Substitutions in a nanobody against a Bacteroidota stress responsive protein

The nanobody covers a largely helical surface of the target, a stress responsive protein from Bacteroidota, where hydrophobic side chains lie among charged ones. All structures and outcomes here are computed from predicted interfaces, and none is measured.

Target: MVKHVVMWRFKDEANGNTKSENIKKTIEILQSLKGKIETLSSLETGENFNPSEAAFDLVLITTHPDKEGLDAYQTHPDHKEAGAFIGSVVSERVVTDFEF

Starting nanobody: QVQLAESGGGLVQAGGSLRLSCAASGRTDNFNPNGWFRQAPGKERDFVAGIVWFVSYTYYADSVKGRFTITRDNYKNTLYLQMDSLKPEDTAVYYCKGSLWNEETGGSADVWGQGTLVTVSS

A model of the two together, with the target as the first chain:
């Protein structure tokens, strides 16, 4: 199986919304991907509660059957639309993909 | 190779309405335009409206909320912008955009149309 871990820092304001509002909308959009994409085996989100210089604001954790399944998830039209919104509201993105 | 083409711009009196269309063509495999932007003379390109179709979510710049409506026809690969209660401040070249999120680089690759001019007279 493959695990995909993404973390973001959000802009202070974007699209006429506060950082907090954009985080909540991002969570809603990401959670709505559940059950829409065959190769998306699980999806979890977490909002950071502990501020620091190293802290990010939101984590996404997904699992997939294999590397091909991750690629199918990432190229899925709904994922692309989610990514367009998320890209408009975030300032930084880091990612780790690994087998387990 | 996706191409975006805007249409429906023109001259309109303040308080009037226009409907813009943005058609996607070329390699459109599951790619649809999802946002409208505008650029007034001497200004940066500003966000106007966007859509996340699969959750029925539309989002707008504050300056156009309640006056503009974004919709999409997935069968025609066409994005629309209904502009009501137009103001002279809405005068700009309007662009549609589609974005590809690049997971490897953490950035997006944008596809832009050539733009359609909207002029709102007082």
């Amino acid at each position: 199986m493959v695990k995909h871990v993404v973390m973001w820092r959000f802009k202070d304001e974007a699209n006429g919304n506060t950082k907090s509002e954009n985080i909540k909308k991002t969570i809603e959009i990401l959670q709505s991907l559940k059950g829409k994409i065959e190769t998306l085996s699980s999806l979890e989100t977490g909002e950071n509660f502990n501020p620091s210089e190293a802290a990010f604001d939101l984590v996404l954790i997904t699992t997939h059957p294999d590397k091909e399944g991750l690629d199918a998830y990432q190229t899925h039209p709904d994922h692309k639309e989610a990514g367009a919104f998320i890209g408009s509201v975030v300032s930084e993105r880091v990612v780790t993909d690994f087998e387990f | 190779q996706v191409q975006l083409a805007e249409s429906g711009g023109g001259l309109v009196q303040a308080g009037g309405s226009l409907r813009l269309s943005c058609a996607a063509s070329g390699r459109t495999d599951n790619f649809n335009p999802n946002g409208w932007f505008r650029q007034a003379p001497g200004k940066e390109r500003d966000f106007v409206a966007g859509i996340v179709w699969f959750v029925s979510y539309t989002y707008y710049a504050d300056s156009v909320k309640g006056r503009f409506t974004i919709t999409r026809d997935n069968y025609k690969n066409t994005l629309y912008l209904q502009m009501d209660s137009l103001k002279p401040e809405d005068t700009a070249v309007y662009y549609c955009k589609g974005s590809l999120w690049n997971e490897e680089t953490g950035g997006s690759a944008d596809v832009w149309g050539q733009g359609t001019l909207v002029t709102v007279s007082s």

Numbering is sequential along each chain and follows no antibody scheme. At the start, the binder's CDR2 loop lies across target I29, E81 and F85, its framework touches N15 and E81, and CDR3 reaches R93. Each round is built on and compared with the reference, the best design so far, initially the starting nanobody.

Round 1. The substitution is F to K at position 54, in CDR2, where the ring packs against target I29, S32, L33, K36, D78, E81 and A82. Under this change, the interface is predicted to become much weaker. The variant has no reliable placement on the target. Lysine probably fills this partly hydrophobic pocket poorly, despite the acids at its rim.

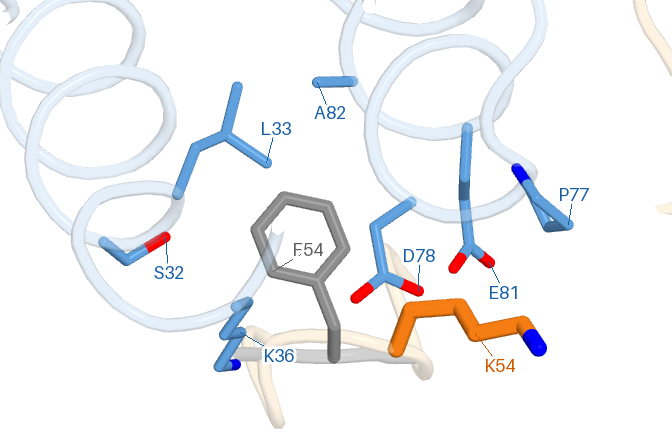
F to K at binder position 54 near target L33, D78 and E81, with the old side chain gray, the new one orange and target residues blue. Only one of the repeated predictions is pictured each time, with dashes for its possible hydrogen bonds; a bond that most other predictions lack is treated as absent in the text.

Round 2. V to T at position 52 accompanies F to V at position 54. Binder V52 touches target I29, E81 and F85, beside the F54 pocket. As far as predicted binding goes, the pair is strongly detrimental. No dependable pose emerges. Added polarity at 52 or lost bulk at 54 could be responsible.

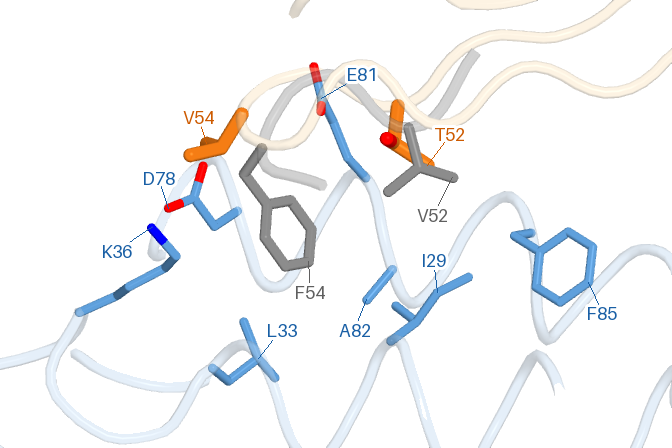
V to T at 52 and F to V at 54, overlaid on the reference pose near target I29, L33 and F85.

Round 3. V to W at position 52 alone replaces the small side chain against target I29, E81 and F85. The substitution severely compromises predicted affinity. The complex cannot be modelled with confidence, plausibly because an indole is too large for the space.

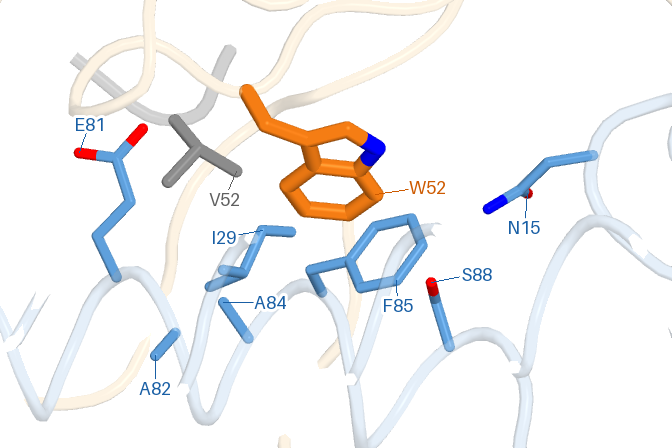
V to W at 52 near target I29, E81 and F85.

Round 4. F to M at position 54 comes with Y to F at position 57. F54 occupies its pocket, while binder Y57 rests on target K25 and F85. Predicted affinity for the target: sharply worsened. The pose is uncertain. Both sites stay hydrophobic, so ring shape at 54 or the hydroxyl at 57 may matter.

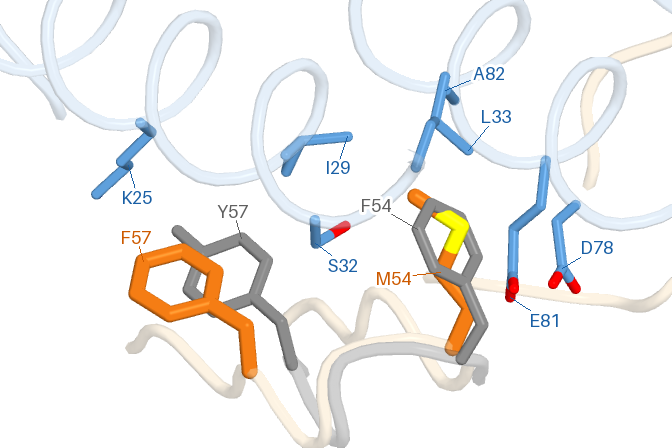
F to M at 54 and Y to F at 57 near target K25, I29 and L33.

Round 5. N to D at position 102 alters a CDR3 residue with no persistent target contact. For this substitution, predicted binding is about steady. The aspartate also finds no partner, which may explain why its charge matters little. The reference keeps N102.

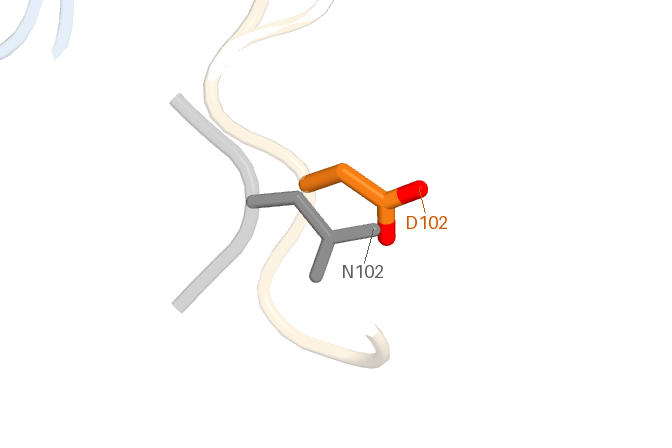
N to D at 102, with no target residue near enough to draw.

Round 6. V to F at position 52 changes the residue touching target I29, E81 and F85. Our model estimates that it greatly diminishes binding. No convincing pose results. As with tryptophan, crowding is the likely cause.

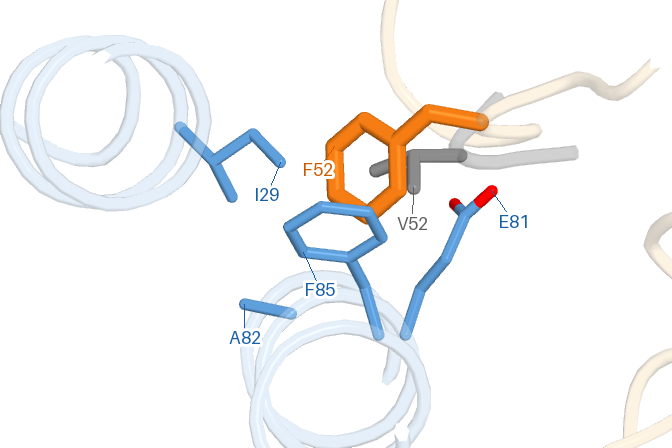
V to F at 52 near target I29, E81 and F85.

Round 7. E to N at position 103 replaces a CDR3 acid that only grazes target Q74. Under this change, the interface is predicted to become stronger. N103 packs against target T75, binder N30 gains a hydrogen bond to K80, and binder W101 now lies against H79 and K80. Shortening and neutralizing the side chain may let the loop settle along this helix. The variant becomes the reference.

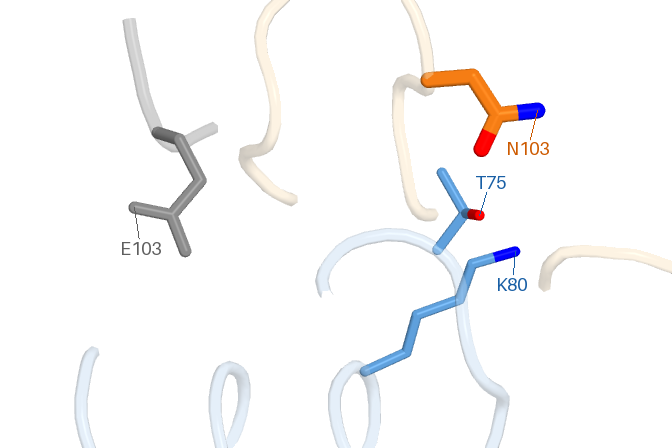
E to N at 103 near target T75 and K80, with the earlier binder overlaid on the new pose.

Round 8. The substitution is V to M at position 52, whose valine contacts only target F85 in the current reference. As far as predicted binding goes, it is highly detrimental. Methionine reaches target I29, E81 and A82 as well as F85, so the contacts alone do not explain the loss. Even a flexible larger side chain may hinder the seating of CDR2.

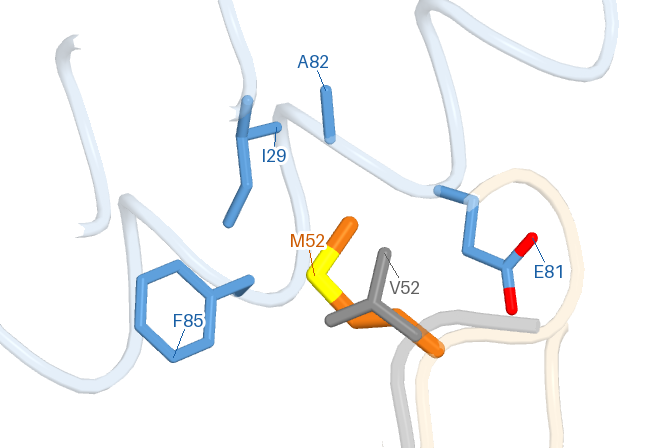
V to M at 52 near target I29, E81, A82 and F85.

Round 9. V to L at position 55 enlarges a CDR2 residue that lightly brushes target I29 and S32. The substitution badly compromises predicted affinity. The binder has no reliable pose, suggesting limited room here or a loop shape that depends on valine.

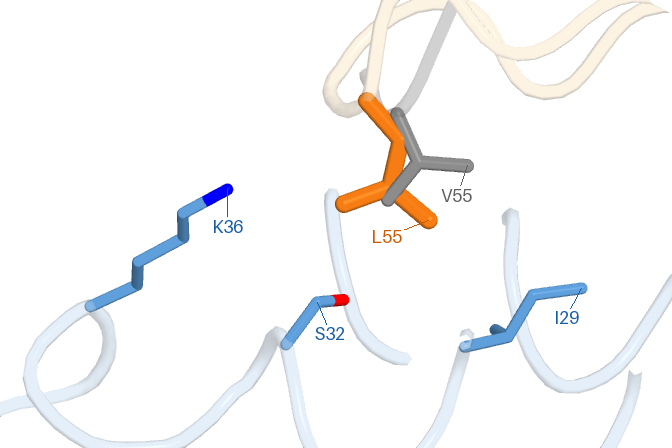
V to L at 55 near target I29, S32 and K36.

Round 10. G to V at position 107 adds a side chain at a CDR3 site without lasting target contact. Predicted affinity for the target: improved. V107 packs against target R93, probably using the arginine's nonpolar stretch, and may also stiffen the loop. This variant is the new reference.

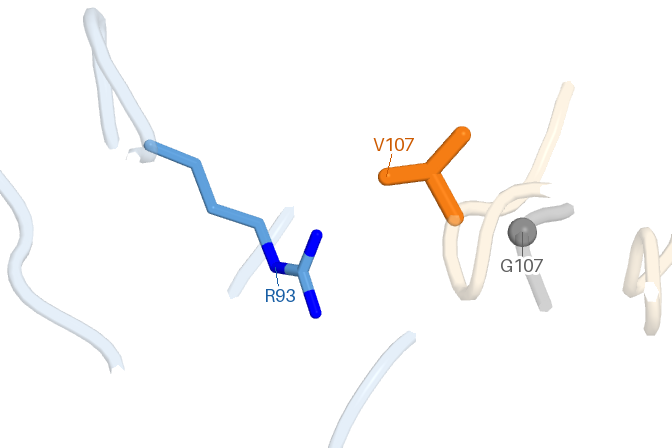
G to V at 107 near target R93.

Round 11. V to H at position 55 replaces the valine skimming target I29 and S32. For this substitution, predicted binding is far lower. Histidine packs on I29 and hydrogen bonds to S32, gains that leave the result unexplained. Taken with leucine, it suggests that extra bulk here is costly.

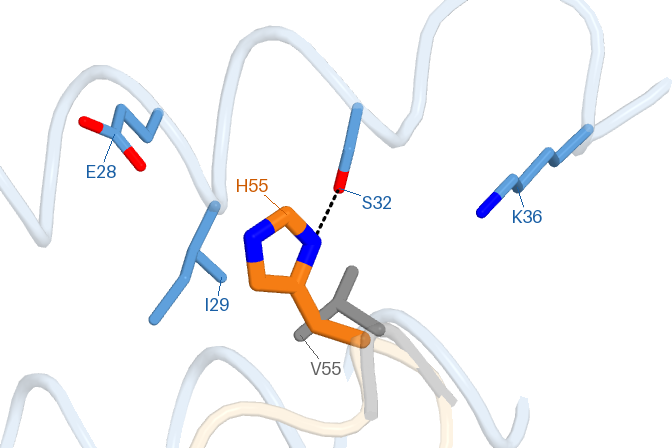
V to H at 55 near target I29 and S32.

Round 12. F to R at position 54 is paired with Y to E at position 59. F54 now packs on target I29, L33, D78, E81 and A82, with a backbone hydrogen bond to E81, while binder Y59 lies on N15 and F85. Our model estimates that the pair greatly diminishes binding. R54 forms a salt bridge with target D78 and a backbone hydrogen bond with K36, but leaves I29, L33 and A82. E59 forms a salt bridge with target K25, and binder S108 bonds to the A84 backbone, but neither E59 nor Y57 touches F85. The new polar contacts apparently cannot repay the lost hydrophobic packing.

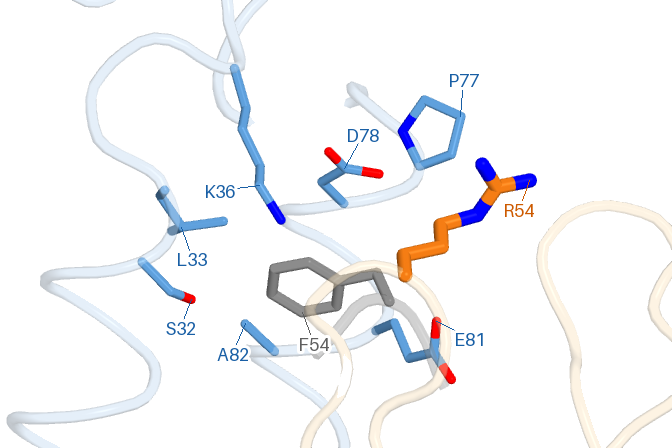
F to R at 54 near target K36, D78 and E81.

Round 13. F to Y at position 54 comes with Y to R at position 57, altering the ring in the target's I29 and L33 pocket and the ring against K25 and F85. Under these changes, the interface is predicted to become much weaker. No trustworthy pose is found. The pocket may reject a hydroxyl, or K25 may repel the arginine, and the pair cannot distinguish these.

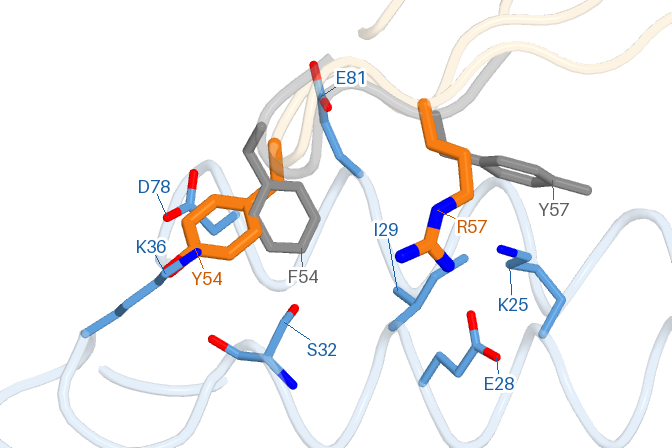
F to Y at 54 and Y to R at 57, overlaid on the reference pose near target K25, I29 and E81.

Round 14. Y to L at position 59 joins S to I at position 99. Y59 packs on target N15 and F85, and S99 in CDR3 makes only glancing contact with A84. As far as predicted binding goes, the pair is very detrimental. The placement is unreliable. Leucine may fit poorly, or isoleucine may crowd the helix.

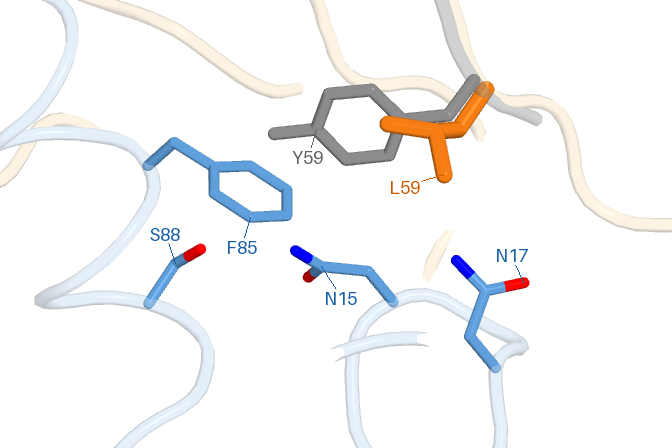
Y to L at 59 near target N15 and F85.

Round 15. P to L at position 33 accompanies W to S at position 53. P33 in CDR1 has no consistent target contact, and W53 in CDR2 makes a backbone hydrogen bond to target E81. The pair boosts predicted affinity. L33 of the binder stays clear of the target and S53 keeps the bond, so the contacts do not explain the gain. Loop shape may be involved, but neither substitution can be credited alone. Both enter the reference.

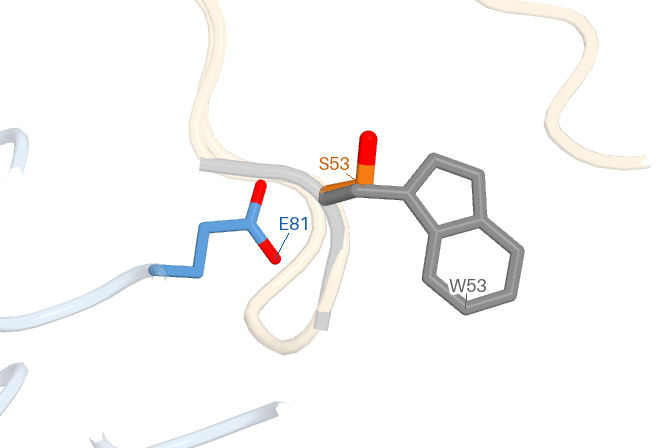
W to S at 53 near target E81.

Round 16. Y to M at position 59 comes with G to E at position 106. Y59 rests on target N15 and F85, while G106 in CDR3 scarcely reaches R93. Predicted affinity for the target: roughly maintained. M59 keeps both contacts, and binder Y57 gains a hydrogen bond to target N17. E106 hydrogen bonds to target Q74 and forms a salt bridge with R93, but sits near the like charge of target D97, and V107 loses R93. Gains and losses may cancel. The reference is unchanged.

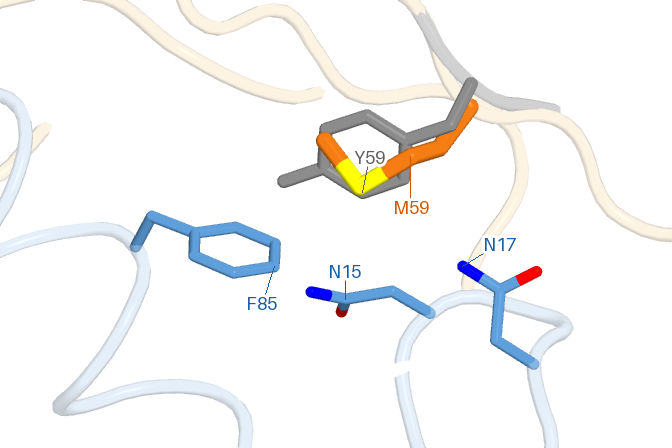
Y to M at 59 near target N15, N17 and F85.

The best design is the round 15 variant, carrying P to L at 33, W to S at 53, E to N at 103 and G to V at 107. Its interface is modelled confidently, and its predicted binding is far better than at the start.

Final nanobody: QVQLAESGGGLVQAGGSLRLSCAASGRTDNFNLNGWFRQAPGKERDFVAGIVSFVSYTYYADSVKGRFTITRDNYKNTLYLQMDSLKPEDTAVYYCKGSLWNNETGVSADVWGQGTLVTVSS

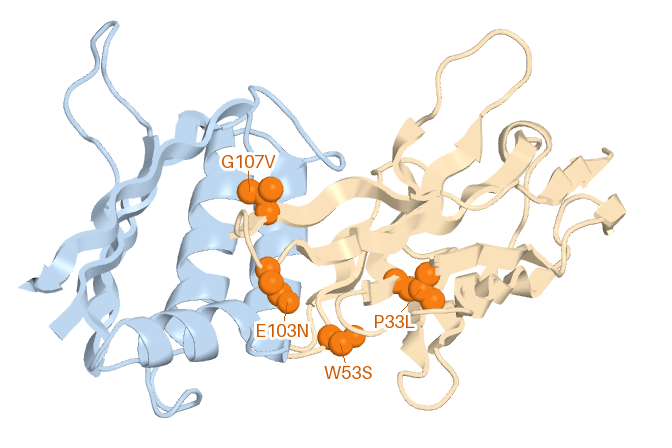
The final complex, with the target pale blue, the binder pale orange and side chains that differ from the start as orange spheres.

For this target, the predictions favor a hydrophobic CDR2 core: phenylalanine at 54 against target I29, L33 and A82, compact valines at 52 and 55, and tyrosines at 57 and 59 on target F85. Methionine at 59 appears tolerable, though it is tested only in a pair. Target E81 is held by binder R72 and the backbone at 53 and 54, and position 53 needs no large ring. Around this core, the predictions favor neutral asparagine at 103 against target T75 and valine at 107 against R93, with binder N30 and W101 engaging K80. They disfavor enlarging 52 or 55, placing a positive charge at 54, and trading hydrophobic packing for salt bridges.